Client: An aspartate in a target loop faces both a lysine and an arginine of my nanobody. The target is a PqqD family protein from Demequina: MTNPATASALHRAQGLAHVDHDDYTVVLNLPRLQEQQSPYIFDGTSFAIWNLIDGTRTQEQIAAELADTYGAPRDQVAPDVDAFIAQLLDLGLVTHDPPSDGSVTPVK

The starting nanobody is: QVQLVESGGGVVQPGRSLRLSCAASGFPFKLSAMGWYRQAPGKQRELVARIEALDGITNYADSVKGRFTISRDNSKNTMYLQMNSLKPEDTAVYYCAAKSTVISGRVFNYWGQGTQVTVSS

A model of the two together, with the target as the first chain:
């Protein structure tokens, strides 16, 4: 029996430190801190996207929600969202992997 | 790779208008704050105008308020600066700038090569 709940949602990486404000957030990638020249600051559009990355949305759903919020065509927004998510993945700030909690996948 | 290419500069008489364009590629333009800076000979580079990404909020230097208008066309990945009622004091090289979506979120990280604007009789 195949489990239909395959995780494709985006998750924030483990081990991030952050300081949240009303309209921006400051993030340190503690596991990779030596690779980071300065804190990452998400404001404006970056902040809006960062707030949508909570383990419940795919990249496509993030793009759709932004397009709806701002009344823009999805095909004009999605390539830019894709590029931004690629940057976050490269910096190790997000991942497609769900959080590990010790669960065991059944095997036949 | 990021590219910002300014155009529309030139020599004009005081009181005339110019429209600068900045064609952008290689980064998430629609998600990036954009701005115009200028540098007159012997002076520090100064912010002229900025426009935020999705909400489009604009800010202007006091010296250009009411005369200059920044705008963006997301379908063309192009930013504009409409410069009306030009004065000799507006003579400078004008630079297009874009903010990185990730790094140091309030500073402009990408810069064009500049376009010369000269206002003289």
């Amino acid at each position: 029996m195949t489990n239909p709940a395959t995780a494709s949602a985006l998750h924030r990486a483990q081990g991030l430190a952050h300081v949240d404000h009303d309209d921006y957030t400051v993030v340190l990638n503690l596991p990779r801190l030596q690779e980071q020249q300065s804190p990452y600051i998400f404001d404006g559009t970056s902040f809006a996207i960062w707030n949508l990355i909570d383990g419940t949305r795919t990249q496509e759903q993030i793009a759709a929600e932004l397009a709806d919020t701002y009344g823009a065509p999805r095909d004009q927004v999605a390539p830019d969202v894709d590029a931004f998510i690629a940057q976050l993945l490269d910096l190790g700030l997000v991942t497609h992997d769900p959080p590990s909690d010790g669960s065991v996948t059944p095997v036949k | 790779q990021v590219q910002l290419v300014e155009s529309g500069g030139g020599v004009v008489q005081p009181g005339r208008s110019l429209r600068l364009s900045c064609a952008a590629s290689g980064f998430p333009f629609k998600l990036s704050a954009m701005g115009w800076y200028r540098q007159a000979p012997g002076k520090q580079r100064e912010l002229v105008a900025r426009i935020e990404a999705l909400d489009g909020i604009t800010n202007y230097a006091d010296s250009v308020k009411g005369r200059f208008t920044i705008s963006r066309d997301n379908s063309k990945n192009t930013m504009y600066l409409q410069m009306n009622s030009l004065k000799p004091e507006d003579t400078a090289v004008y630079y297009c700038a874009a903010k990185s979506t990730v790094i140091s979120g309030r500073v402009f990280n990408y810069w064009g090569q500049g376009t010369q604007v000269t206002v003289s009789s």

Consultant: Every structure and binding verdict here comes from computation rather than experiment. Numbering runs sequentially along each chain, not by an antibody scheme. Each variant is compared with its parent, the best design so far.

Client: Does the S104Y variant improve binding to the target?

Consultant: No, it is a predicted regression. In the parent, Ser104 of CDR3 hydrogen bonds to the target's Ser38. Tyrosine carries its hydroxyl much farther out and may not fit, but the variant has no reliable pose to confirm that.

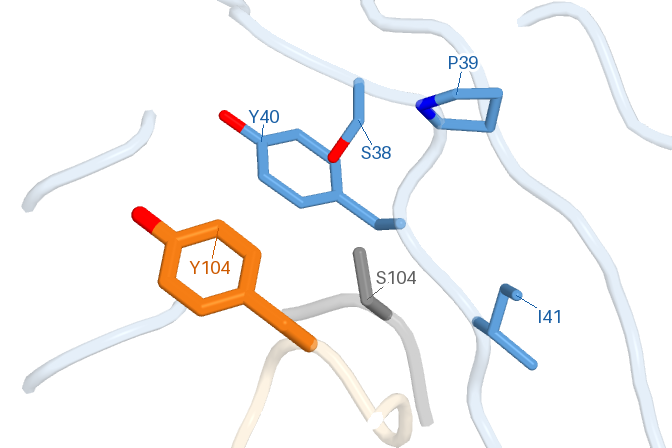
S104Y beside target Ser38, Tyr40 and Ile41, with the old side chain gray, the new one orange and target residues blue. Dashes in these pictures mark polar contacts in a single prediction; the text counts only contacts that most of the models share.

Client: Is L31M a gain or a loss?

Consultant: Seemingly a loss, as modelled. Leu31 in CDR1 nestles against target Thr45, Ile49, Asp80 and Val81. With methionine the binder's placement becomes uncertain, so this largely nonpolar patch may prefer a branched side chain to a flexible one.

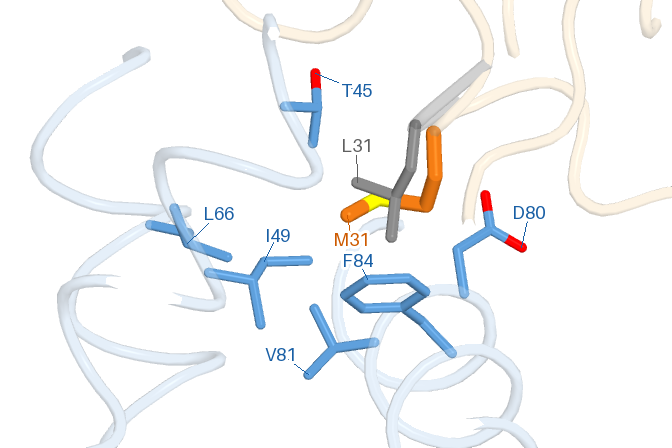
L31M among target Thr45, Ile49, Val81 and Phe84.

Client: Is K30Y with L31S bad news for binding?

Consultant: Yes, predicted binding suffers. The parent's Lys30, also in CDR1, lies along target Gln76 and Asp80, and its backbone hydrogen bonds to Asp80. The variant has no dependable pose. Losing leucine's nonpolar bulk is a plausible cause, but either change could be responsible.

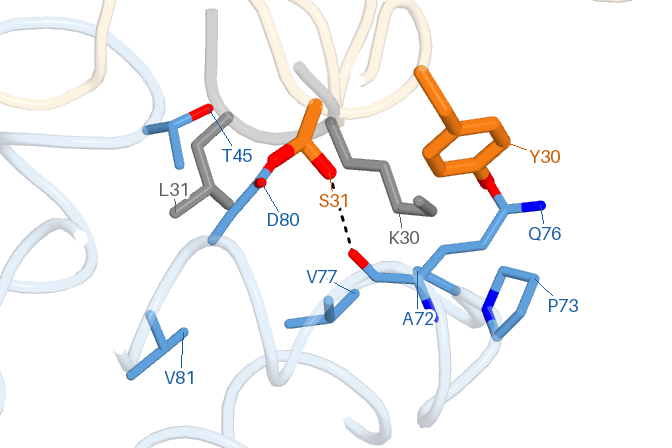
K30Y and L31S near target Thr45, Gln76, Asp80 and Val81.

Client: Does L54N improve binding, or is it a liability?

Consultant: It's a predicted liability. Leu54 in CDR2 rests against the target's Tyr70. A polar amide is probably a poorer partner for that ring, though the new contacts are too uncertain to describe.

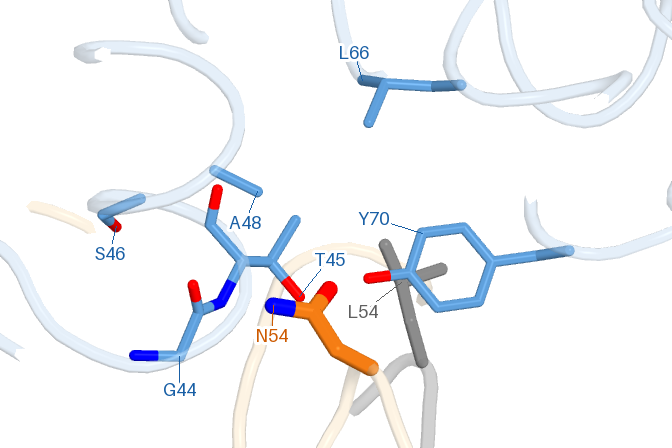
L54N laid onto the parent's pose, near target Thr45, Leu66 and Tyr70.

Client: Does P28N with T101D represent an improvement?

Consultant: No, a computed regression. Pro28 in CDR1 touches target Asp80 and Ala83. Thr101 in CDR3 meets target Phe84 and hydrogen bonds to Gln87 and, through its backbone, Ser46. A charge beside Phe84 could be costly, but with paired changes and no clear pose, that is conjecture.

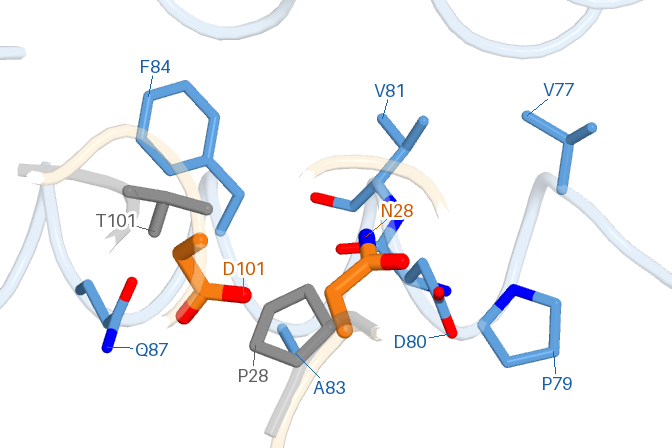
P28N and T101D laid onto the parent's pose, near target Asp80, Phe84 and Gln87.

Client: In your view, is A53N a gain or a loss?

Consultant: The prediction points to a loss. Ala53 in CDR2 only grazes the target's Thr45. Asparagine leaves the binding arrangement unresolved, perhaps because there is little room for a larger side chain.

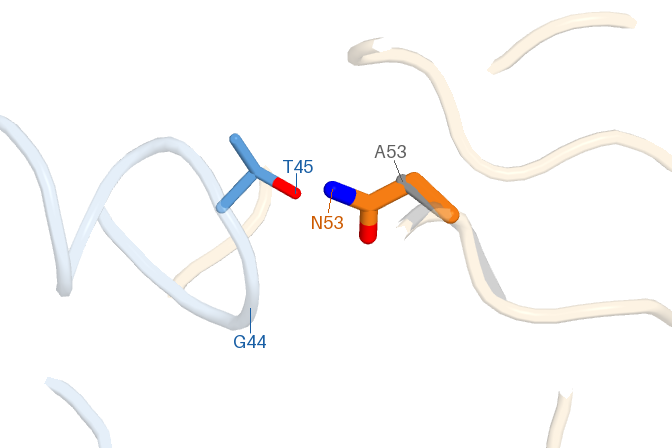
A53N overlaid on the parent's pose, beside target Gly44 and Thr45.

Client: Is K30H with K99H bad news?

Consultant: Yes, binding is expected to suffer. Lys99 in CDR3 forms a salt bridge with the target's loop aspartate, Asp43. Histidine is shorter and mostly uncharged, so it probably cannot replace that bridge. No trustworthy pose emerges, and K30H may contribute too.

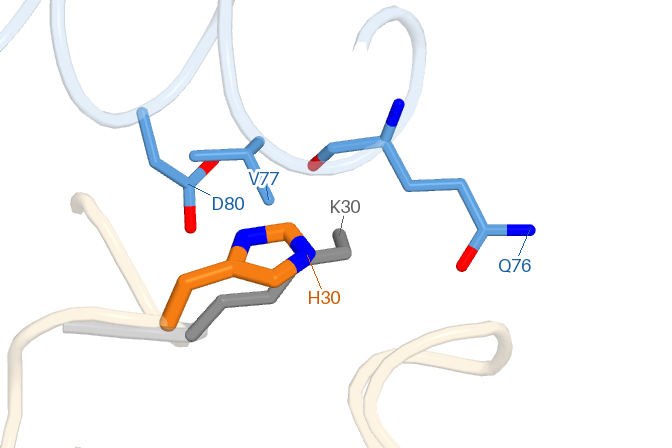
K30H overlaid on the parent's pose, beside target Gln76, Val77 and Asp80.

Client: Does P28Y help binding, or is it a liability?

Consultant: It's a liability in the prediction. Proline offers target Asp80 and Ala83 a compact ring and restrains the CDR1 backbone. Tyrosine gives up both features, which may be why the variant cannot be placed reliably.

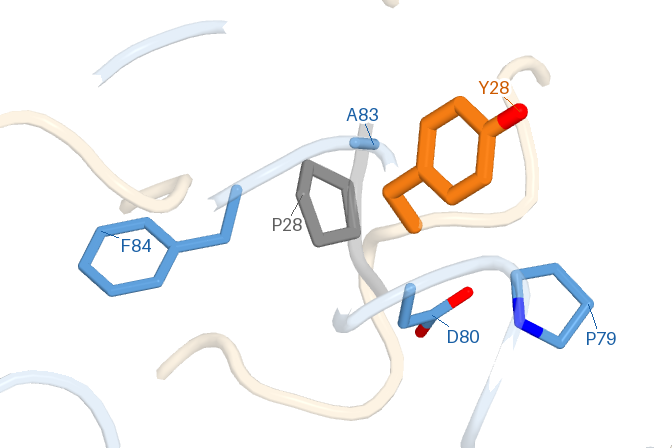
P28Y laid onto the parent's pose, near target Asp80, Ala83 and Phe84.

Client: Is S104L an improvement?

Consultant: No, a modelled regression, with no settled pose. Leucine's side chain cannot make serine's hydrogen bond to target Ser38. Together with the tyrosine result, this suggests that the position prefers something small.

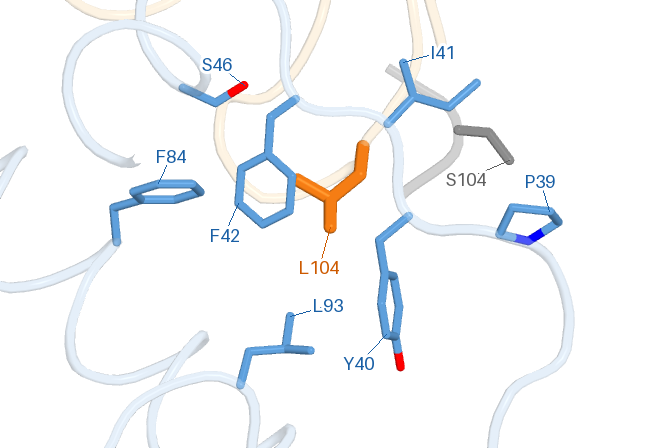
S104L with target Tyr40, Ile41 and Phe42.

Client: Is A53I a gain or a loss?

Consultant: Seemingly a loss, by the prediction. Alanine's light touch on target Thr45 gives way to an uncertain pose. Polar and nonpolar replacements both fare worse, so size is the likelier problem.

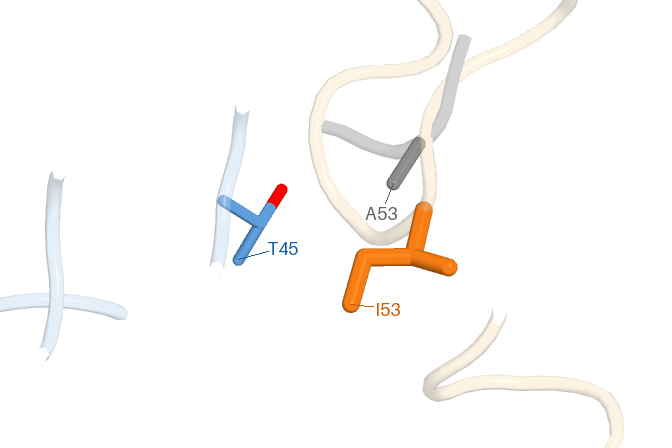
A53I beside target Thr45.

Client: Is D55S with I103S bad news for binding?

Consultant: No, good news: predicted binding rises greatly, and this becomes the parent. In CDR2, Asp55 hardly reaches target Tyr70, whereas Ser55 sits against it. In CDR3, Ile103 has no lasting contact, whereas Ser103 makes a backbone-to-backbone hydrogen bond with Ile41 in a target strand. Smaller side chains may let both loops approach more closely, but neither change can be credited alone.

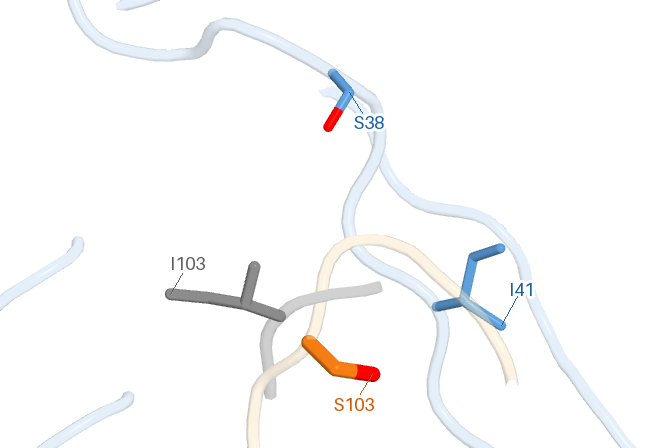
I103S beside target Ser38 and Ile41.

Client: Does K30S improve binding, or is it a liability?

Consultant: It improves predicted binding and is carried forward. Ser30 gives up lysine's packing against target Gln76 and Asp80, keeps the backbone hydrogen bond to Asp80, and adds one from its side chain. A short hydroxyl apparently suits that carboxylate better than a long, mobile lysine does.

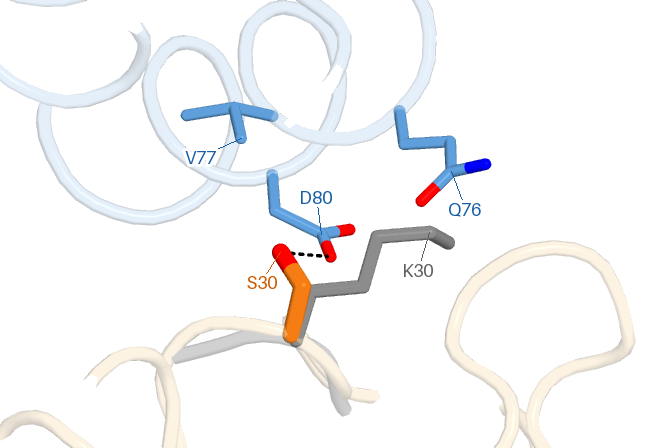
K30S beside target Gln76, Val77 and Asp80.

Client: Does V107E represent an improvement?

Consultant: Yes, a computed improvement, and it joins the parent. Neither valine nor glutamate at this CDR3 position holds a contact with the target. However, the neighboring Arg106, already paired with target Asp43, gains a salt bridge to target Asp23. Glutamate may act indirectly by orienting that arginine.

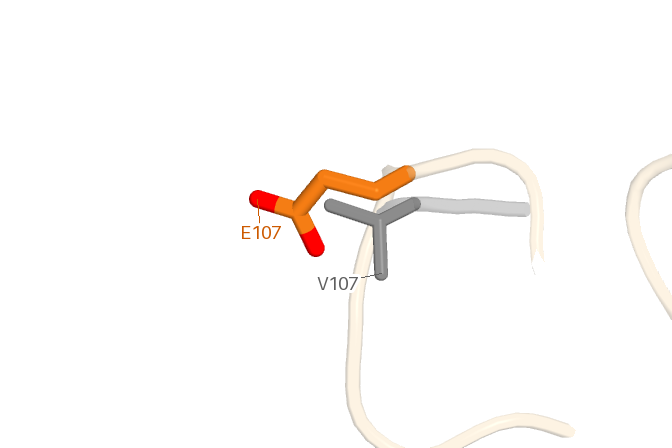
V107E, with no target residue close enough to be drawn.

Client: Is L31F a gain or a loss?

Consultant: A large predicted loss. In this parent, Leu31 touches target Thr45, Ile49, Asp80, Val81 and Phe84. Phenylalanine keeps those and adds Val77. Elsewhere, though, binder Leu54 loses target Leu66, binder Val102 loses target Phe42, and Arg106 trades its Asp23 bridge for packing against target Ile41. The ring may wedge the other loops out of position.

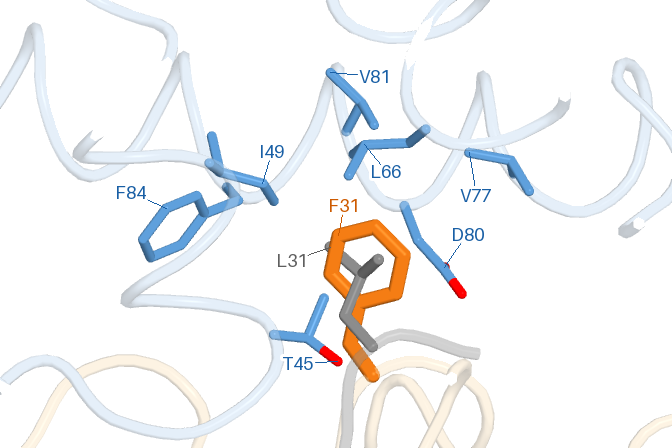
L31F among target Ile49, Val77, Val81 and Phe84.

Client: Is K99N bad news?

Consultant: Yes, modelled binding suffers badly. The salt bridge to target Asp43 becomes a neutral hydrogen bond, and binder Arg106 loses its bridge to target Asp23 and its packing against Asp43. Binder Ser103 gains a hydrogen bond to the target's Ile41 backbone, but that apparently cannot make up for the missing charge.

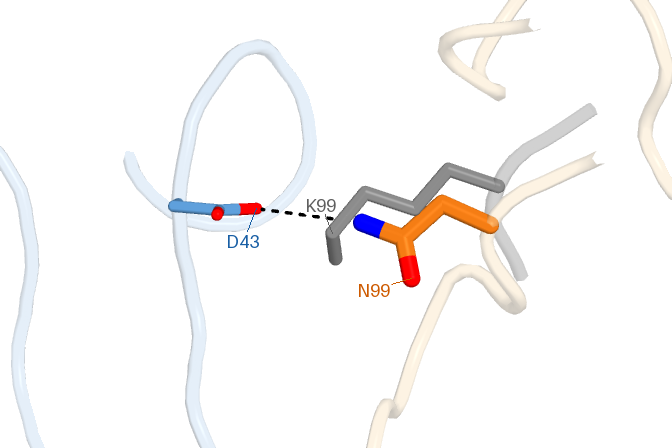
K99N beside target Asp43.

Client: Does S30R with L54I improve binding, or is it a liability?

Consultant: It's a severe liability, as predicted. Arg30 lies along target Gln76 and Asp80 but lacks serine's side-chain hydrogen bond to Asp80. Ile54 meets target Thr45, Leu66 and Tyr70, just as leucine does. The lost bond fits the earlier preference for serine over lysine, although isoleucine's different branching could also matter.

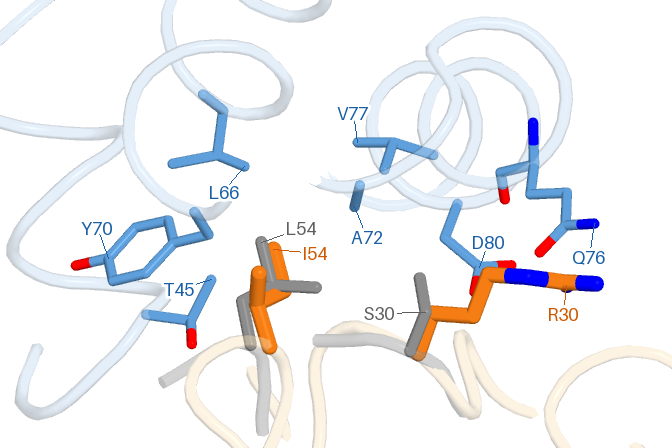
S30R and L54I with target Leu66, Tyr70, Gln76 and Asp80.

Client: Is P28L with L31F an improvement?

Consultant: No, a large computed regression. Leu28 reaches beyond target Asp80 to Ala83 and Phe84, and Phe31 again adds target Val77. Meanwhile, binder Val102 and Arg106 lose their packing against target Gln87 and Asp43, respectively. L31F fares far worse by itself, so P28L fails to rescue it, but its own effect is unclear.

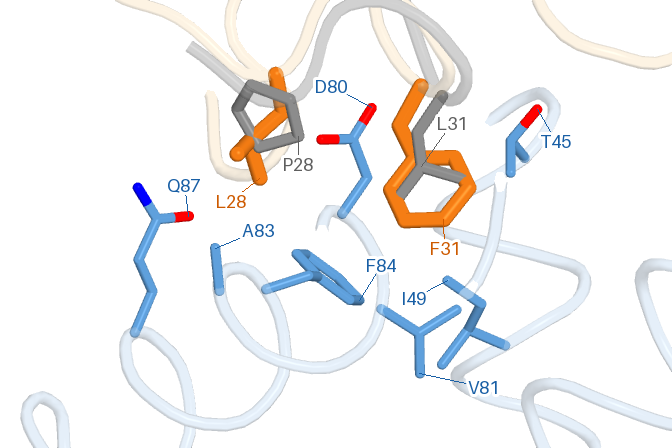
P28L and L31F near target Ile49, Asp80, Ala83 and Phe84.

Client: Would you call L54Y a gain or a loss?

Consultant: A heavy loss in predicted binding. Tyrosine keeps target Thr45 and Tyr70 but exchanges Leu66 for Ala72 and Val77, while binder Leu31 loses target Val81. The larger ring probably cannot sit where leucine does, and seems to disturb the neighboring packing.

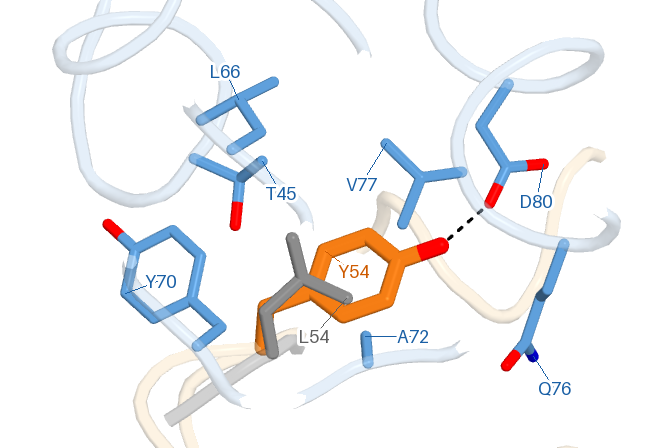
L54Y among target Leu66, Tyr70, Ala72 and Val77.

Client: Is R106L bad news for binding?

Consultant: No, the prediction is about neutral, and the parent stays. Leucine loses the salt bridges to target Asp23 and Asp43, still lies against Tyr24 and Asp43, and adds Ile41. Nonpolar contact may offset the lost charge pairing.

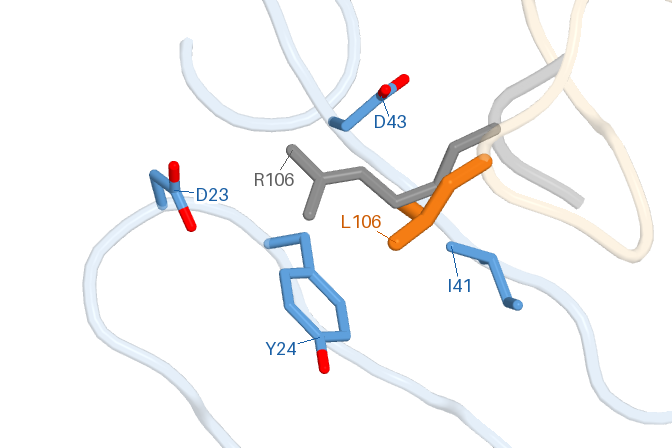
R106L with target Asp23, Tyr24, Ile41 and Asp43.

Client: Which design is best overall?

Consultant: The one carrying K30S, D55S, I103S and V107E, which is predicted to bind far better than the start: QVQLVESGGGVVQPGRSLRLSCAASGFPFSLSAMGWYRQAPGKQRELVARIEALSGITNYADSVKGRFTISRDNSKNTMYLQMNSLKPEDTAVYYCAAKSTVSSGREFNYWGQGTQVTVSS

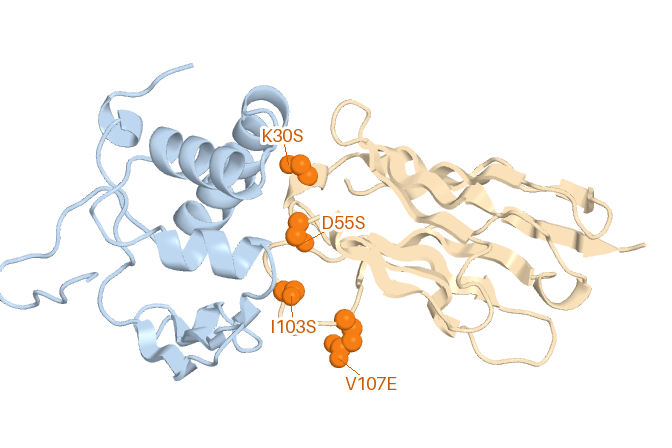
The final complex, with the target pale blue, the binder pale orange and side chains that differ from the start as orange spheres.

Client: What does this target want from a binder?

Consultant: Against the target's helices, the predictions favor compact side chains. In CDR1, that means Pro28, Ser30 hydrogen bonding to target Asp80, and Leu31 against target Ile49, Val81 and Phe84. In CDR2, it means a small Ala53, with Leu54 against target Leu66 and Tyr70.

In CDR3, they favor a positive Lys99 opposite target Asp43 and a small Ser104. Binder Thr101 and Val102 both meet target Phe84, and Val102 also reaches Tyr40 and Phe42, though neither position is varied alone. Serines at binder positions 55 and 103 are favored as a pair, Glu107 seems to help indirectly, and position 106 accepts arginine or leucine.

The predictions argue against aromatic rings at binder positions 28, 31, 54 and 104, larger residues at 53, methionine at 31, asparagine at 54, and removing the charge at 99. Extra contacts from a bigger side chain often come at the expense of contacts elsewhere on this interface.